Mutating a minibinder against a Flavobacterium DUF4142 protein

The starting design is an 81-residue minibinder that rests against a mostly helical face of its target, a DUF4142 domain-containing protein from Flavobacterium. All structures and binding effects here come from prediction, not laboratory measurement.

Target sequence: MTISEKEETEASFFISTAKITQSIISKSQIAQQKSSDAIVQELGKRIEFQENQILNEISELATLKLIVVTEINATHKRDLYNLVDANGSDFNYIYLNAINEALKKQIELFETISRETNDKQILQVVLRYLPEQYKLLREIERIKKENV

Starting design: EEEEEAEEEVERMRRKLLKQIRKMLREVFDDEEELEKALPIFANAISKLLEIILEEALSYYAEDDDDDDDDDDDRRRRRRR

In silico complex, binder last:
């Protein structure tokens, strides 16, 4: 991989991760306000906290590397519309599925960049957060089974 | 040789870190198959990170060895400022 291709890969990682992390945060804020299920509300609070930590570190690194990350795209807005329109138990189901899929995507971004980058700071971010992402994914899957 | 010694120490550190990561992943994954699928990702990341750190350390010694290093630390009066 050439230096230019490596820089493009790393820029794509920052942009995609910031985008999906912001989406997870927004959905989790909505869950804290709309869900009538205390377990889902608490999950949303925990996810928001962890994802803000990731977003802060990713944004800080992107700034240091002069990479502009955008926080808005069409996919993000569409997912929010589905969640805002949901009611009752449909809300919890839609939220948990959306977060499960978003977290899987976030994990895939971290796994992919870990193979493709030689940047020390990016590798440190991966090692710091990937275990917590796996842990969160397992918790979401457990909650989904209990809310069937 | 100093380089060979540093590489052996990095390998020992790599093994220790992988053991600790496996222990941590057991708290995350109930299924050993899922743990074994995740472990190579961490192993690769750690290996890359340690190689970067090793390369930086060896490069640092090369630059710092522009002859202010007398090959001993107690007799190195050149450190007085």
């Amino acid at each position: 991989m050439t230096i230019s291709e490596k820089e493009e890969t790393e820029a794509s990682f920052f942009i995609s991760t910031a985008k999906i992390t912001q989406s997870i945060i927004s959905k989790s804020q909505i869950a804290q306000q709309k869900s009538s299920d205390a377990i889902v509300q608490e999950l949303g609070k925990r996810i928001e906290f962890q994802e803000n930590q990731i977003l802060n570190e990713i944004s800080e690194l992107a700034t240091l590397k002069l990479i502009v990350v955008t926080e808005i795209n069409a996919t993000h807005k569409r997912d929010l519309y589905n969640l805002v329109d949901a009611n009752g138990s449909d809300f919890n189901y839609i939220y948990l599925n959306a977060i499960n899929e978003a977290l899987k995507k976030q994990i895939e971004l971290f796994e992919t960049i870990s193979r493709e980058t030689n940047d020390k700071q990016i590798l440190q971010v991966v090692l710091r957060y990937l275990p917590e992402q796996y842990k969160l994914l397992r918790e979401i899957e457990r909650i989904k089974k209990e809310n069937v | 040789e100093e380089e060979e010694e540093a590489e052996e120490e990095v390998e020992r550190m790599r093994r220790k870190l992988l053991k600790q990561i496996r222990k941590m992943l057991r708290e995350v994954f109930d299924d050993e198959e899922e743990l074994e699928k995740a472990l190579p990702i961490f192993a690769n990341a750690i290996s890359k990170l340690l190689e970067i750190i090793l390369e930086e350390a060896l490069s640092y010694y090369a630059e710092d060895d522009d002859d202010d290093d007398d090959d001993d630390d107690d007799r190195r009066r050149r450190r007085r400022r």

The binder's second helix supplies most of the interface, running along the target from Arg138 and Tyr134, past Leu127, to Lys120. The end of its first helix and the following loop lie against the target's Pro131, Tyr134, Lys135 and Arg138. Each trial mutates the best design so far, called the reference.

Trial 1 makes F29I in the binder's loop, where Phe29 rests against the target's Tyr134 and Arg138. The computed result is weaker binding. Ile29 finds no lasting contact, probably because it lacks the reach and flat face of the ring.

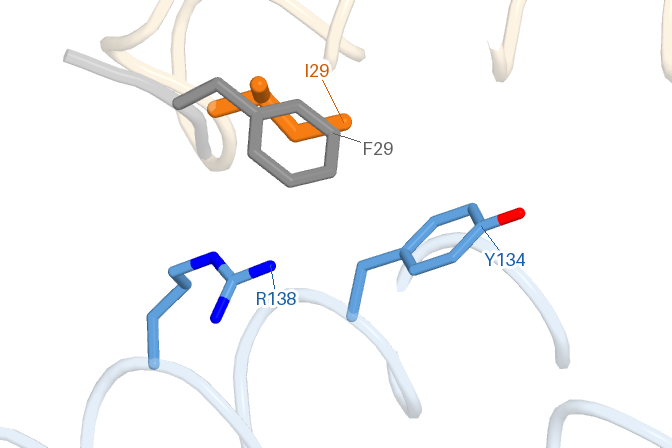
F29I beside the target's Tyr134 and Arg138, with the old side chain gray, the new one orange and target residues blue. The close-ups each come from a single predicted structure, whose polar contacts are dashed; the discussion ignores those that don't recur across predictions.

Trial 2 combines F29K at that loop position with A45K in the second helix, where Ala45 touches the target's Leu127. This binder should bind much less avidly than the reference. It has no reliably modelled placement. Both mutations put charge where nonpolar groups sat, and either could be responsible.

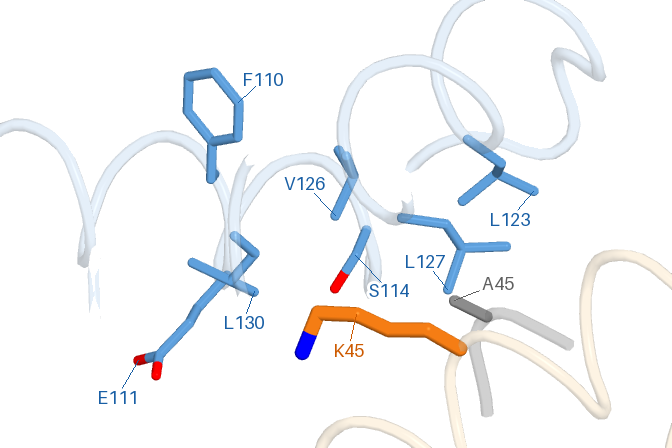
A45K with the target's Leu123, Val126, Leu127 and neighboring residues.

Trial 3 pairs A45G with I52H, whose original isoleucine lies along the target's Lys120. Predicted affinity declines. His52 keeps that contact and hydrogen-bonds to the backbone of the target's Asn118, but Gly45 only grazes its Leu123 and Leu127, and the binder's Ile46 leaves Leu127. Glycine may cost packing and helix stability, though its effect is not isolated.

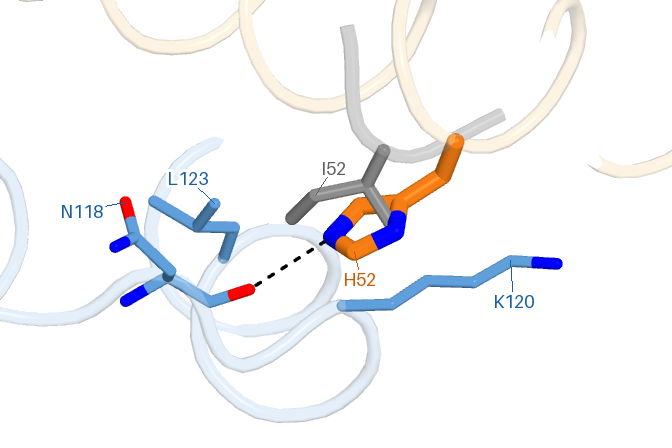
I52H with the target's Asn118, Lys120 and Leu123.

Trial 4 introduces F42E and E56R in the second helix. Phe42 sits among the target's Leu127, Leu130, Pro131 and Tyr134, while Glu56 forms a salt bridge with its Lys120. Binding is computed to be far weaker, and no dependable complex emerges. A carboxylate in a nonpolar patch and an arginine facing a lysine are both plausible causes.

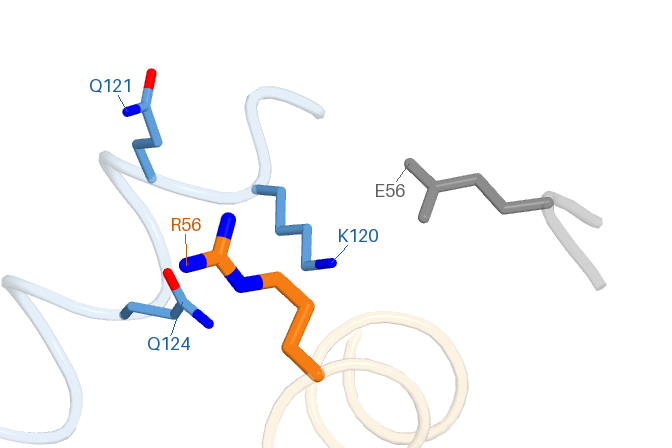
E56R, laid onto the earlier design's pose, with the target's Lys120, Gln121 and Gln124.

Trial 5 makes A45I, replacing the small side chain that touches the target's Leu127. The binder should now bind more avidly. Ile45 reaches the target's Ser114, Leu123, Val126 and Leu127, although the binder's Ile46 loses Leu127. The larger hydrophobic group appears to fill space that alanine left empty. This design becomes the reference.

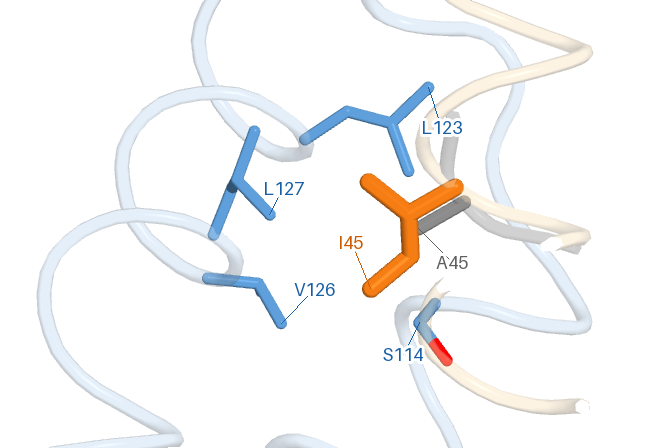
A45I with the target's Ser114, Leu123, Val126 and Leu127.

Trial 6 tests I21K in the first helix, where Ile21 only brushes the target's Leu127. Predicted affinity is about the same. Lys21 settles against Leu127, while the binder's Ala38 loses the target's Tyr134. This peripheral position may leave the charge exposed to water. The mutation is not kept.

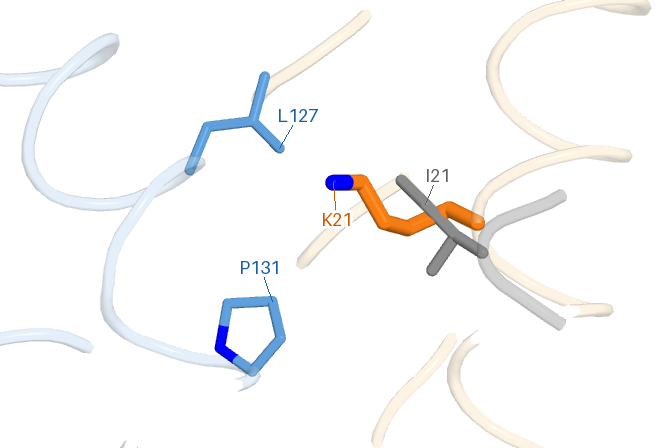
I21K with the target's Leu127 and Pro131.

Trial 7 combines M24R and L49Y. Met24, in the first helix, touches the target's Pro131, and Leu49, in the second, meets its Lys120, Leu123 and Gln124. The prediction is much weaker binding. Arg24 merely skims the target's Leu127 and Arg128, and Tyr49 hydrogen-bonds to Gln124 but loses Leu123. Contacts from the binder's Ala38, Asn44 and Ile45 also lapse. This trial alone cannot apportion the loss.

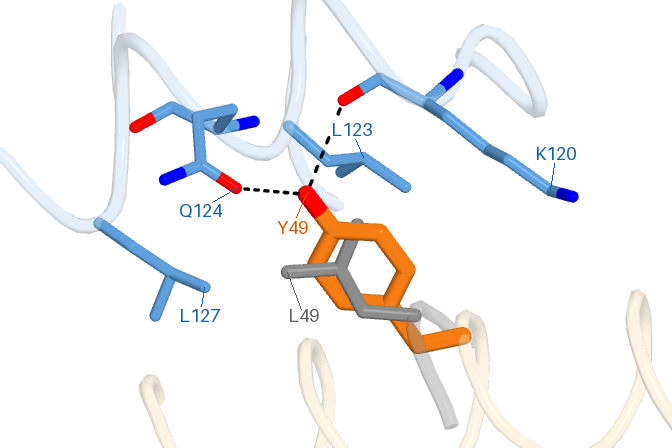
L49Y with the target's Lys120, Leu123, Gln124 and Leu127.

Trial 8 takes L49Y alone, replacing the same leucine. This binder should bind far less avidly than the reference. Tyr49 trades the target's Leu123 for Leu127. Some contacts form elsewhere, but the binder's Phe42 loses Leu127, Ala38 loses Tyr134, and Asn44 loses its hydrogen bond to the target's Ser114 backbone. The ring may be too bulky for the helix to seat as before.

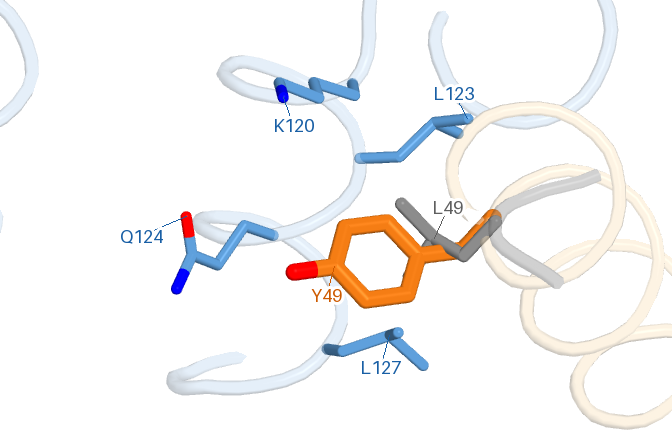
L49Y alone, with the target's Lys120, Leu123, Gln124 and Leu127.

Trial 9 introduces E27R and I41R. Glu27, in the first helix, hydrogen-bonds through its backbone to the target's Arg138, and Ile41, in the second, leans on its Glu111. Predicted affinity falls sharply. Arg41 gains a salt bridge to Glu111 and a hydrogen bond to the target's Tyr134, but Arg27 lies near its like-charged Lys135. The binder's Ala38, Phe42 and Asn44 lose contacts as in the previous trial. Repulsion or shifted packing could outweigh the new bonds.

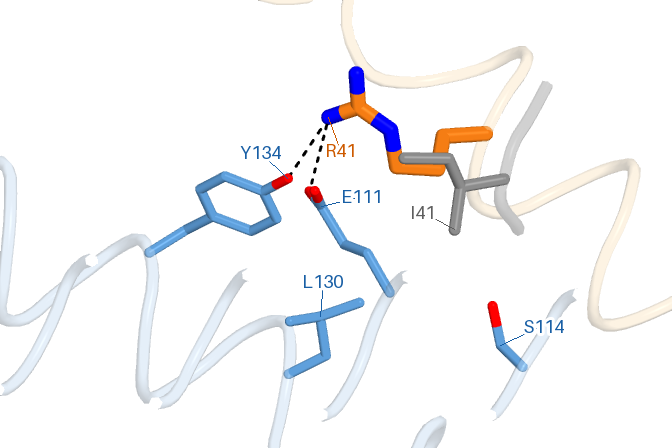
I41R with the target's Glu111, Ser114, Leu130 and Tyr134.

Trial 10 makes F42H, changing the ring set among the target's Leu127, Leu130, Pro131 and Tyr134. Computed binding is far weaker. His42 loses Leu127 while keeping the others, and the binder's Asn44 loses its hydrogen bond. A smaller, more polar ring seems a poor match for this hydrophobic patch.

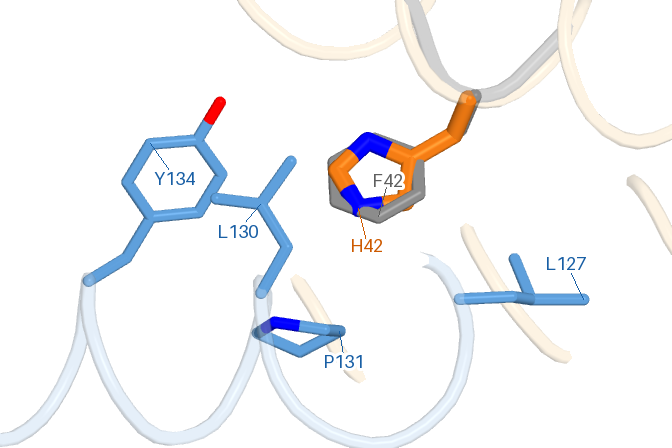
F42H with the target's Leu127, Leu130, Pro131 and Tyr134.

Trial 11 tests E27D, shortening the residue whose backbone bonds to the target's Arg138. The binder should bind about as avidly as the reference. Asp27 holds no persistent contact, suggesting that the bond contributes little. The reference stays.

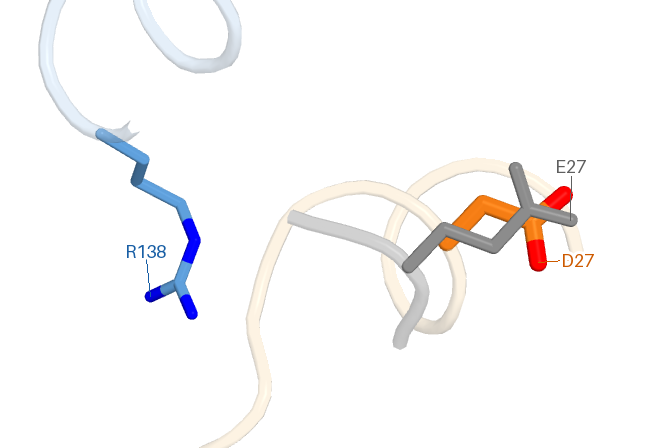
E27D with the target's Arg138.

Trial 12 replaces the same glutamate through E27L. Predicted affinity shows little departure from the reference. Leu27 just grazes the target's Lys135. The binder's Ile46 regains Leu127, while Met24 loses Pro131 and Ile45 loses Val126. Negative charge seems dispensable here, and the mutation is set aside.

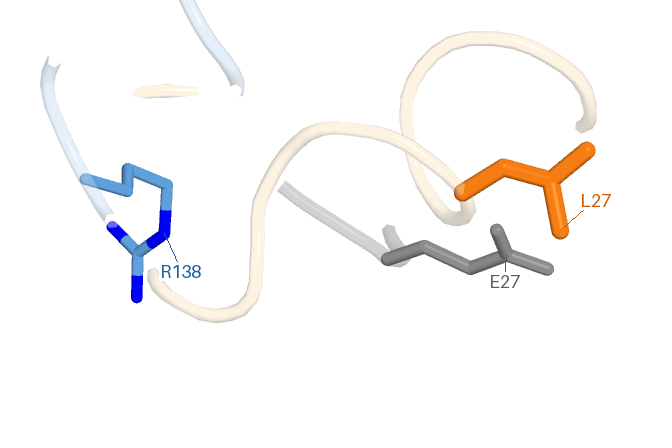
E27L with the target's Arg138.

Trial 13 combines I41M, next to the target's Glu111, with K48I in the same helix. Lys48 hydrogen-bonds to the backbone of the target's Ser114, Arg115 and Thr117 and touches Leu123. The computed outcome is much weaker binding. Met41 extends to the target's Leu130 and Tyr134, but Ile48 keeps only Leu123, and the binder's Ala38, Asn44 and Ile45 shed contacts. Losing the lysine's hydrogen bonds is a likely cause, though it is not isolated.

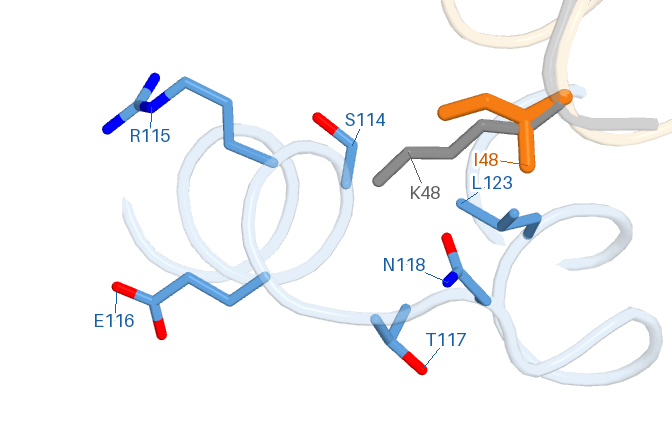
K48I with the target's Ser114 through Asn118 and Leu123.

Trial 14 pairs K48I with D30E in the binder's loop, where Asp30 forms a salt bridge with the target's Arg138. This binder should bind far less avidly. Glu30 preserves that bridge, while Ile48 touches the target's Asn118 and Leu123 without hydrogen bonding, and the binder's Glu56 loses its bridge to Lys120. A large loss with a different partner mutation adds to the suspicion on K48I.

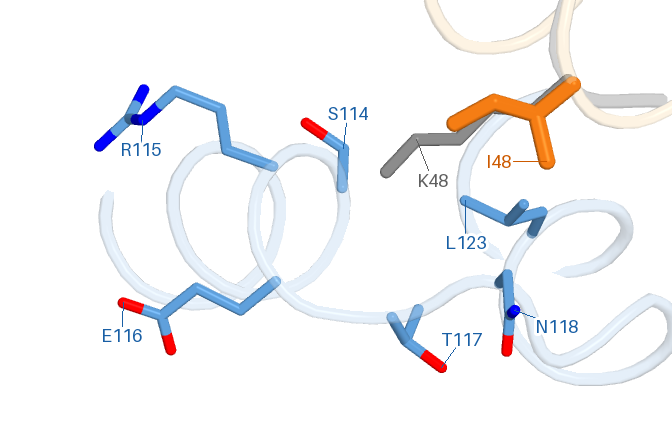
K48I from the pairing with D30E, with the target's Ser114 through Asn118 and Leu123.

Trial 15 introduces F29Y, at the ring touching the target's Tyr134, and K48D, at the lysine bonded to the target's backbone. Predicted affinity drops steeply, and the binder cannot be placed with confidence. Aspartate cannot donate hydrogen bonds to backbone carbonyls as lysine can, which may explain this, though Tyr29 could contribute.

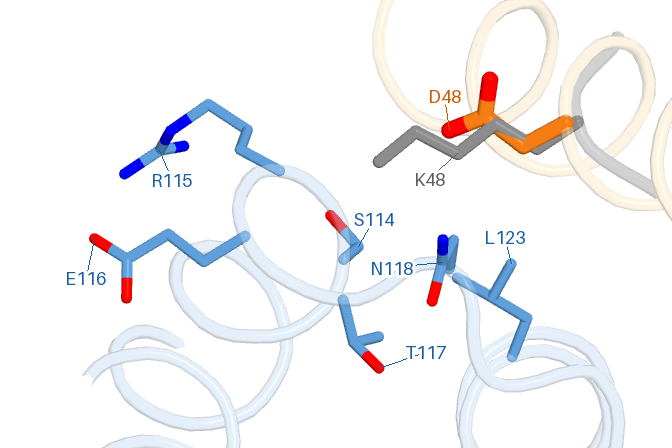
K48D with the target's Ser114 through Asn118 and Leu123.

Trial 16 combines V28I and L39Y. Val28, late in the first helix, touches the target's Tyr134 and Lys135 and bonds through its backbone to Arg138, while Leu39, in the second helix, has no regular target contact. Binding is computed to be tighter. Ile28 keeps those contacts and adds the target's Pro131, and Tyr39 stays off the interface. Fuller packing by Ile28 is plausible, but neither mutation is tested alone. Both enter the new reference.

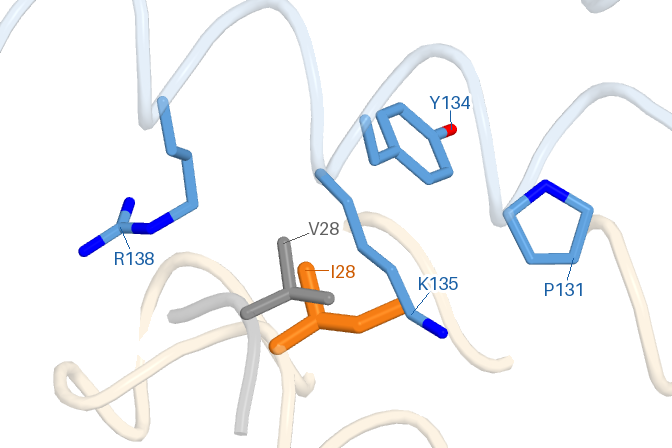
V28I with the target's Pro131, Tyr134, Lys135 and Arg138.

Trial 17 applies L49Y to this reference, where Leu49 still meets the target's Lys120, Leu123 and Gln124. The binder should bind much less avidly. Tyr49 hydrogen-bonds to Gln124 but loses Leu123, and the binder's Asp30 gains a salt bridge to Arg138. These polar gains apparently cannot replace leucine's fit.

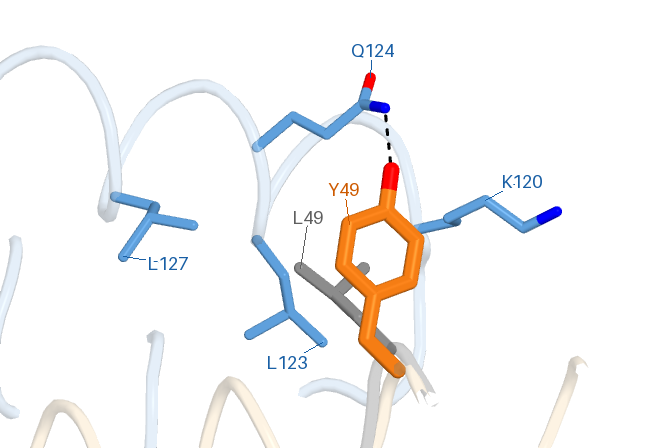
L49Y in the updated reference, with the target's Lys120, Leu123, Gln124 and Leu127.

Trial 18 joins L49Y, at the same site, with I53V, one helical turn along, where Ile53 has no lasting target contact. Predicted affinity declines sharply. Val53 also stays clear, and the Asp30 bridge appears again. Tyr49 retains all of leucine's partners, including the target's Leu123, and hydrogen-bonds to the backbone of Lys120 and Gln124. The contacts do not explain the loss, though a poorly accommodated ring would fit every tyrosine variant here.

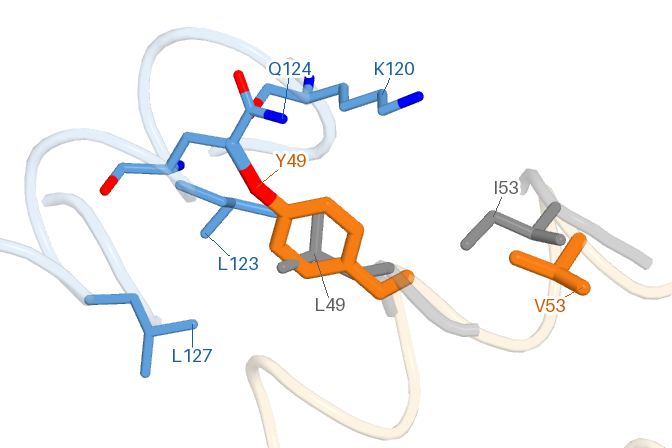
L49Y and I53V with the target's Lys120, Leu123, Gln124 and Leu127.

The best design overall comes from trial 16 and carries V28I, L39Y and A45I. It is predicted to bind far better than the start, with a confidently modelled interface.

Final design: EEEEEAEEEVERMRRKLLKQIRKMLREIFDDEEELEKAYPIFANIISKLLEIILEEALSYYAEDDDDDDDDDDDRRRRRRR

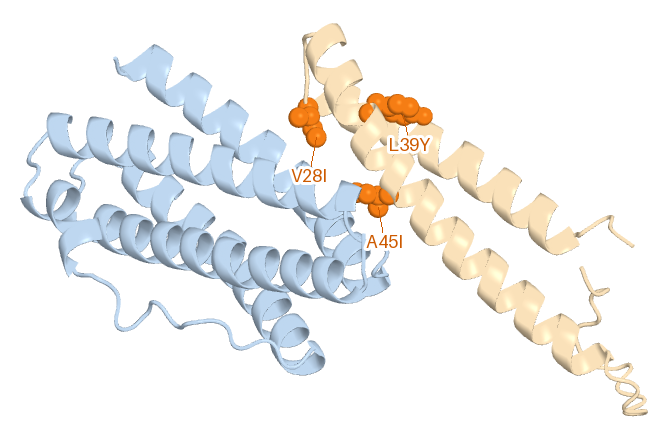
The final complex, with the target pale blue, the binder pale orange and side chains that differ from the start as orange spheres.

For this target, the predictions favor a well-fitted hydrophobic stripe on the binder's second helix: phenylalanine at 42 against the target's Leu127, Leu130, Pro131 and Tyr134, isoleucine at 45 against its Leu123, Val126 and Leu127, and leucine at 49. Beside the stripe, they favor lysine at binder position 48 to bond with the target's backbone, although that evidence comes from paired mutations. Near the target's Tyr134, they favor phenylalanine at binder position 29 and isoleucine at 28, the latter tested only alongside Tyr39. Binder positions 21 and 27 look more tolerant.

The predictions argue against polar side chains at binder position 42, tyrosine at 49, isoleucine at 29 and, less directly, glycine or lysine at 45 and loss of the lysine at 48. New hydrogen bonds and salt bridges do not by themselves signal better predicted binding, so the fit of the nonpolar side chains comes first.